The starting design was a 112-residue nanobody set against an MmcQ-like protein from Leuconostoc.

Target: MVNQTVTKRIKHFQDFGNSLAHAKAYFRDDWKIIYFDLSGKMFGLLSPTASETSIITLKGDPESNVALREIYSDITAGYYANKKHWNTIKLSTSELSDQEIEKMITHSYKLVYENLPLYVRKAFAASD

Starting design: EVQLVESGGGLVQAGGSLRLSCVASGINARLKHMAWYRQPPGNERDWVATIYGSKTYYADSVKGRFTVSRDNAKNTLYLQMNSLEPEDTATYYCWDIMRDIWGQGTLVTVSS

Structure prediction before any mutation:
């Protein structure tokens, strides 16, 4: 069963991901998924269509990722990525609010940003 | 330490306009990567708009009615709200995304 919440969440989180500085969130035809991109580096994956299996996968600190999976039944280890650094969240979740997921998207973005080469980060700071 | 202070909230009739301000103060208080959120009574905070550099982004519910902007000389972020609806009633917060700093909020009440 596809519900309106999951459909609205897909559009909303894609728009939110696109709003982060220097980031793009776009459908990758080769992966059949919405890809969150920062300077060529992945910071998230988002299901492009609403279903009971629709997900968002985000980067986090390994210890925080484990703690989140212990707290929330709707969070599992990342499906397409290194399991230590990535968690997957069901988009149908009632355990997490949109704001909580947006904070996780932003944290994933910050982790990837901090690992960009210094010259890239300096270029971004100058243009901001 | 950077602090954010919102102002400009108040009571306005539906169809009206209001401009909110968010002033950054403190050492190194330059505004760079900022967002507006709003919290309707009894609900969670909702993303409204984001600005960095000259680029602006909006949630669907406010596109075409709200405009985010900033004045770098004054370290001030603005939210111009036009064609206000009762559903826009909320406490509005500014957020410094990279510093993870929020203002205290300013209440906007839109009456029918």

Every structure and every verdict on binding here came from computation, not measurement. Numbering is sequential along each chain, not by antibody convention, and residues are the binder's unless marked as the target's.

H33 in CDR1 and T50, Y52 and Y57 in CDR2 gathered around target N18 to H22, where a helix runs into a loop. CDR3 met the target helix bearing T106, Y109 and K110. In the framework, W47 lay on target H12, D15, F16 and S19, Y37 hydrogen-bonded to target E102, and D60 paired with target K11.

The first mutant was G53S+Y57R+M98I. G53 in CDR2 had no stable contact, Y57 rested on target N18 and S19, and M98 in CDR3 on target Y109 and K110. With these substitutions introduced, predicted affinity fell sharply. No reliable pose emerged; lost aromatic packing or branching at position 98 may have contributed.

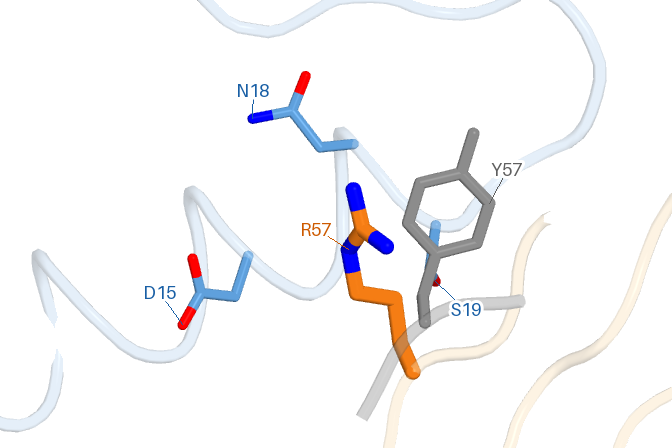
Y57R near target D15, N18 and S19, with the old side chain gray, the new one orange and target residues blue. Only one of the repeated predictions is pictured each time, with dashes for its possible hydrogen bonds; the description keeps to bonds found in a majority of the models.

T50Q+Y52S+M98E changed M98, the threonine against target S19, and the tyrosine that touched target A21 and hydrogen-bonded to the target H22 backbone. Applied to the running best, it was predicted to disfavor binding heavily. The binder could not be placed with confidence. Glutamate may be a poor replacement for methionine beside an aromatic ring.

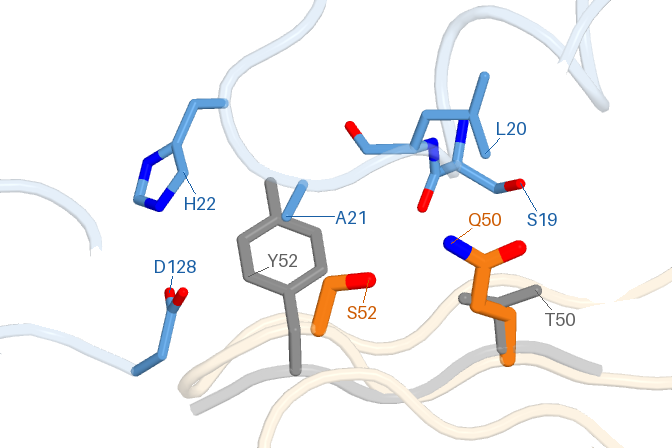
Y52S and T50Q, overlaid on the earlier pose, near target S19, A21 and H22.

Next came Y52E+T56G+Y57H, replacing both CDR2 tyrosines along target N18 to H22 and a threonine without lasting contact. Its computed consequence was improved binding, and it became the running best. E52 kept the contact with target A21 and the bond to target H22, suggesting that neither needed a ring, while H57 touched only target S19. T50 gained a hydrogen bond to target S19, and H33 exchanged its bond to the target A21 backbone for one to target D128. These bonds may have outweighed packing lost on target H12 and L20.

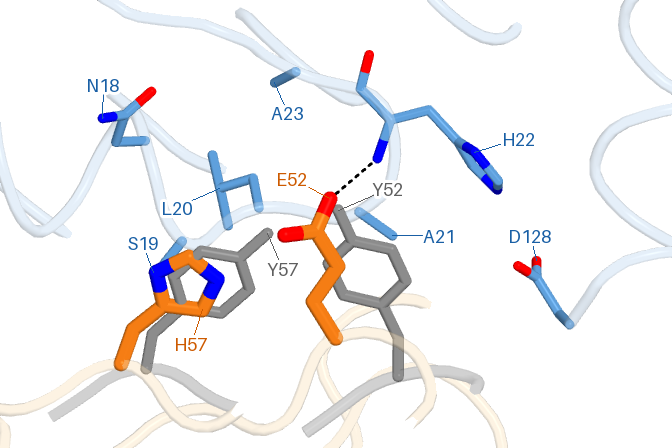
Y52E and Y57H beside target N18, S19, A21 and H22.

H33F+T50N altered the residues now bonded to target D128 and S19. Placed in the running best, it shifted modelled binding unfavorably. N50 still bonded to target S19, whereas F33 lay against target A21 and Y113 without bonding to target D128. Phenylalanine's lack of a polar group was a plausible cause, though D60 also lost packing on target K11.

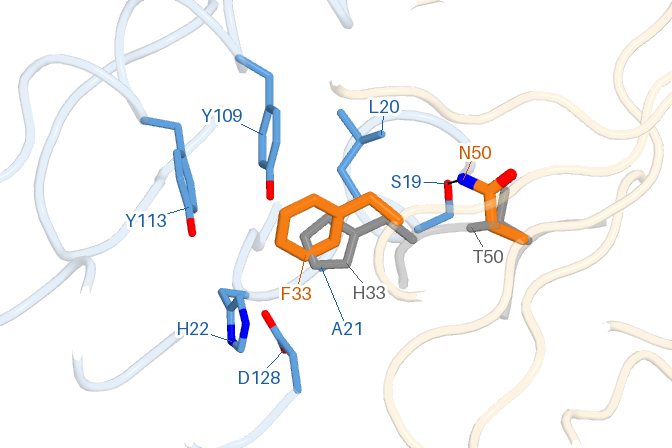
H33F and T50N among target S19, A21, Y113 and D128.

R30G+H33F+D100T replaced R30 in CDR1, which bonded to the target D128 backbone, H33, which bonded to the same residue, and D100 in CDR3, salt-bridged to target K103. Owing to these substitutions, the predicted complex weakened greatly. It had no dependable pose, perhaps because polar anchors in both loops went at once.

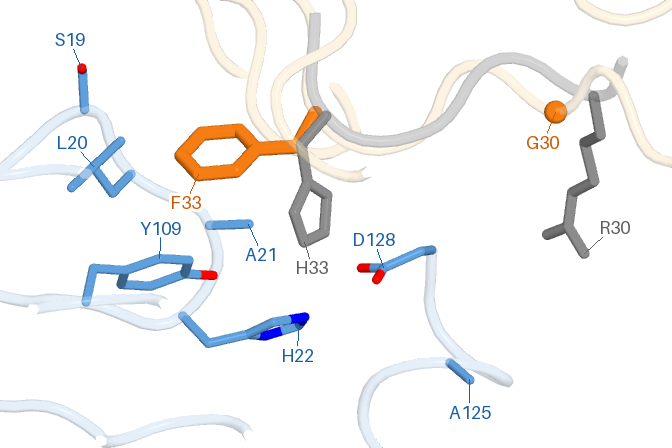
H33F and R30G, overlaid on the earlier pose, near target A21 and D128.

Tried T50R+A59P+D100G, changing the partners of target S19 and K103 along with A59, a CDR2 residue without stable contact. Binding dropped steeply, per model, and placement was uncertain. Arginine may have crowded the target helix, and glycine could not supply the salt bridge.

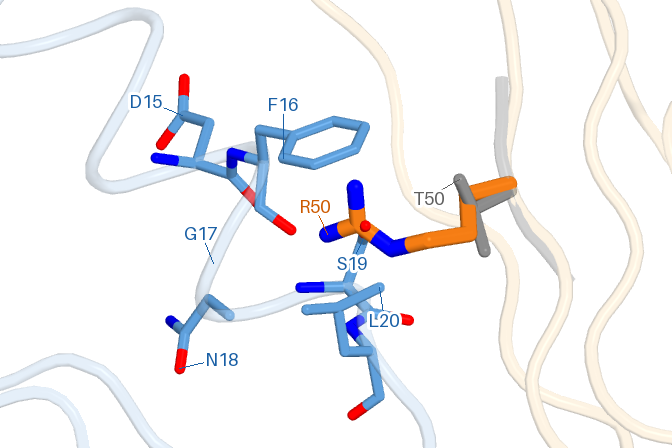
T50R, overlaid on the earlier pose, near target D15, F16 and S19.

R30I+T50L put hydrocarbon side chains where hydrogen bonds had reached target D128 and S19. With the pair introduced, expected affinity fell a long way. No trustworthy contacts were available, but neither new side chain could have made those bonds.

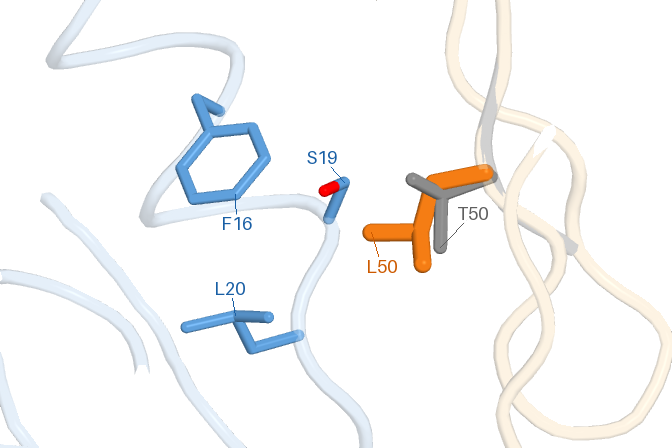
T50L, overlaid on the earlier pose, beside target F16, S19 and L20.

R30S+H33L changed the CDR1 residues bonded to target D128, with H33 also touching target A21. Applied to the running best, it strongly disfavored predicted binding. The pose was unresolved. Like phenylalanine, leucine at 33 may have suffered from having no side-chain donor.

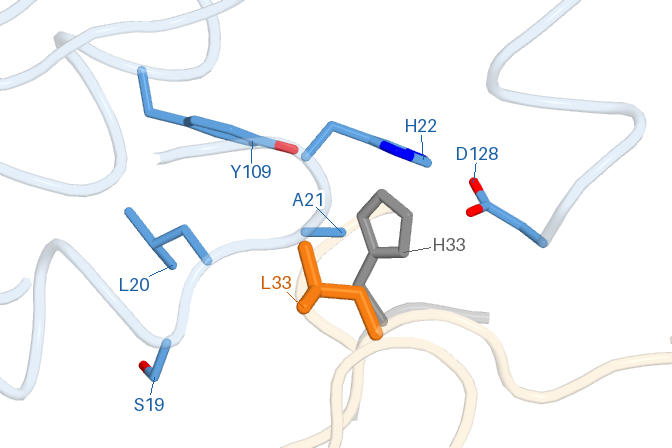
H33L, overlaid on the earlier pose, near target A21 and D128.

H33Y+H57N+M98Y varied H33 again, with H57, which touched target S19, and M98, then against target Y109, K110 and Y113. The computed consequence was much worse binding. Without a credible pose, contacts could not show which substitution was responsible.

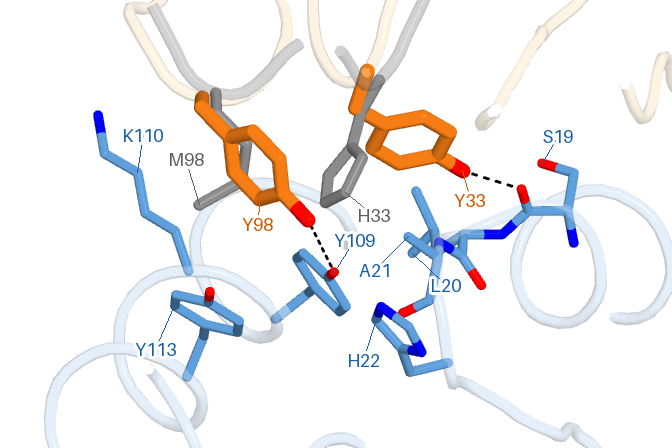
H33Y and M98Y near target A21, Y109, K110 and Y113.

T50V+H57K+D100P replaced the CDR2 contacts to target S19 and the partner of target K103. In the running best, it shifted predicted binding far downward, leaving no settled pose. Valine resembles threonine without the hydroxyl, and proline removes the charge while constraining the backbone; either could have mattered.

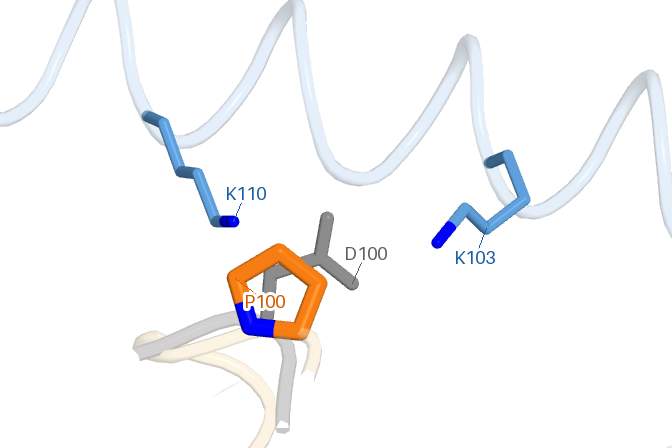
D100P, overlaid on the earlier pose, beside target K103 and K110.

R30Q+E52G changed the side chains bonded to the target backbone at D128 and H22. Owing to this pair, the modelled complex strengthened, and the mutant became the running best. Q30 made no lasting contact, G52 only grazed target A21 and D128, and a backbone bond to target K110 passed from I97 to M98. The contacts did not explain the gain, but suggested that the old bonds from positions 30 and 52 were dispensable.

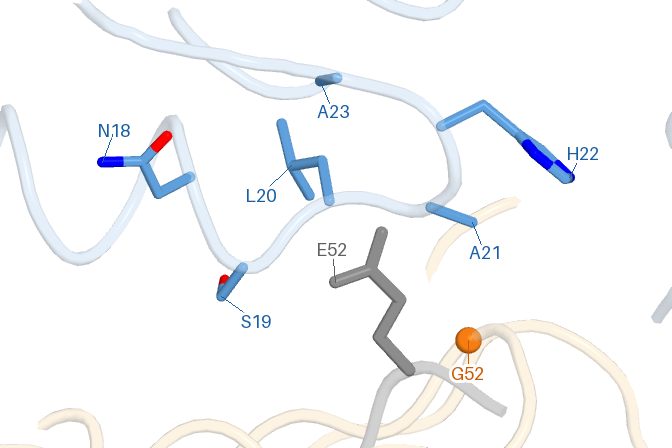
E52G beside target A21, H22 and A23.

Tried W95Y+I97V, shrinking the CDR3 residues that leaned on target T106. Binding dropped markedly, per model. No convincing pose remained, possibly because the smaller side chains left that helix face poorly covered.

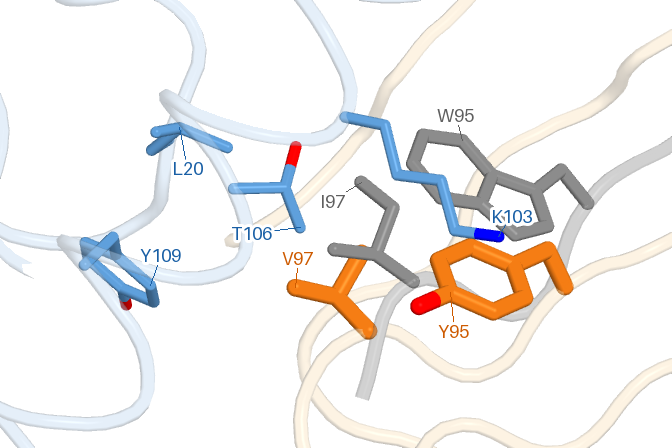
I97V and W95Y near target L20, K103, T106 and Y109.

H33Y+T50V+G52D replaced the residues bonded to target D128 and S19 and the glycine skimming target A21. With these introduced, predicted affinity fell substantially. The binder's position was indeterminate, though the missing hydroxyl at 50 was again a candidate cause.

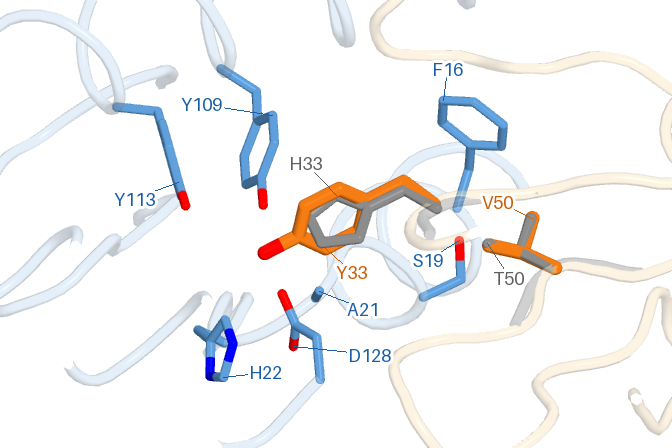
H33Y and T50V, overlaid on the earlier pose, near target S19, A21 and D128.

T50F+I97L+D100N changed contacts with target S19, T106 and K103, respectively. Applied to the running best, it severely disfavored computed binding. No firm pose was found. A bulky ring at 50 or a neutral residue at 100 might account for that.

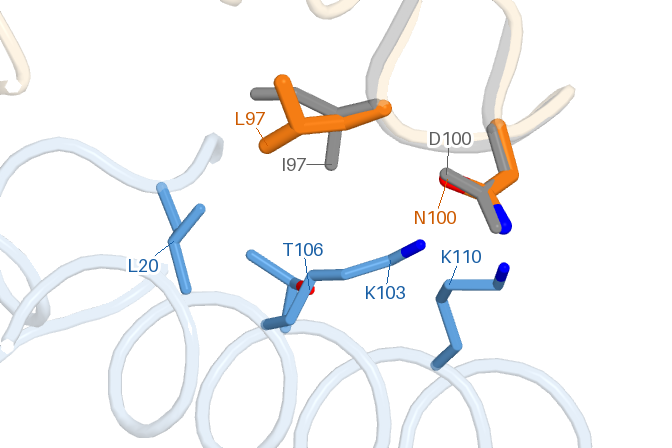
I97L and D100N, overlaid on the earlier pose, near target K103 and T106.

T50I+G53S+I97L revisited the contacts with target S19 and T106, and enlarged a glycine that brushed target A21 and D128. The predicted consequence was far poorer binding, with no reliable placement. D100 was retained, so its charge was apparently insufficient to hold the interface.

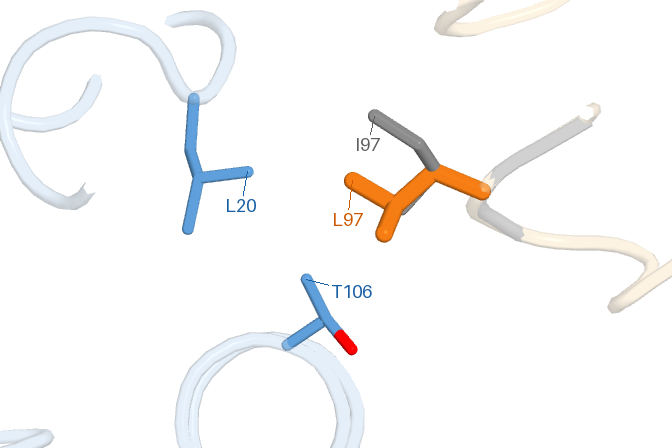
I97L, overlaid on the earlier pose, beside target L20 and T106.

H33Y+G52E+I97W changed the histidine on target A21 and D128, the glycine lightly touching them, and the isoleucine on target T106. Placed in the running best, it shifted predicted binding very favorably and was kept. Y33 preserved the histidine's contacts, including the hydrogen bond, and E52 regained the target H22 backbone. W97 spanned target L20, A21, T106 and Y109, although M98 lost its backbone bond to target K110. The broad indole probably helped by packing across loop and helix together, but no mutant isolated it.

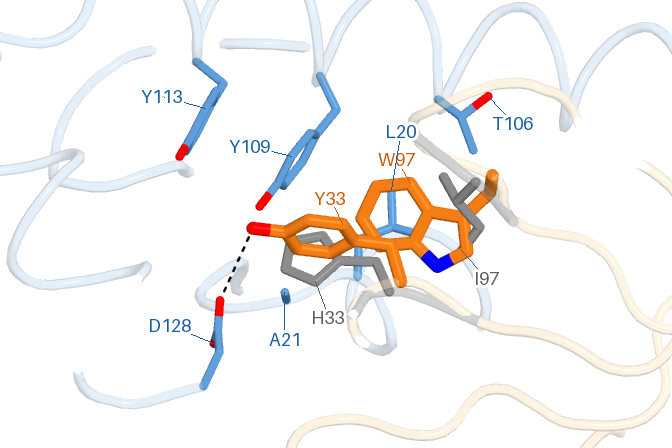
I97W and H33Y among target L20, A21, T106, Y109 and D128.

That mutant was the best overall, carrying R30Q+H33Y+Y52E+T56G+Y57H+I97W, with a confidently modelled interface and far better predicted binding than the start.

Final design: EVQLVESGGGLVQAGGSLRLSCVASGINAQLKYMAWYRQPPGNERDWVATIEGSKGHYADSVKGRFTVSRDNAKNTLYLQMNSLEPEDTATYYCWDWMRDIWGQGTLVTVSS

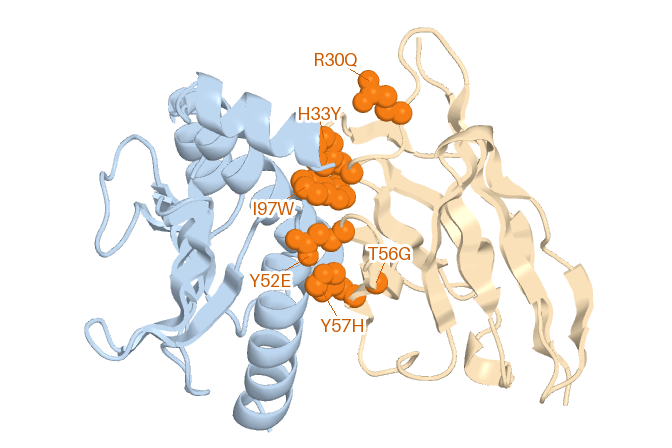
The whole final complex, with the target pale blue, the binder pale orange and side chains differing from the start as orange spheres.

Because substitutions always came in groups, the preferences at single positions are inferences. The predictions favor large hydrophobic CDR3 side chains along the target helix from K103 to K110: W95, M98, and a W97 that also reaches target L20 and A21. Around them they favor D100 opposite target K103, a small polar T50 bonded to target S19, and a ring at 33 that can donate a hydrogen bond to target D128. Positions 30 and 52 appear more tolerant. Framework W47, Y37 and D60 remained in the interface but were never varied.

The predictions argue against bulky or nonpolar residues at 50, purely hydrophobic ones at 33, shrinking 95 and 97 together, and removing the charge at 100.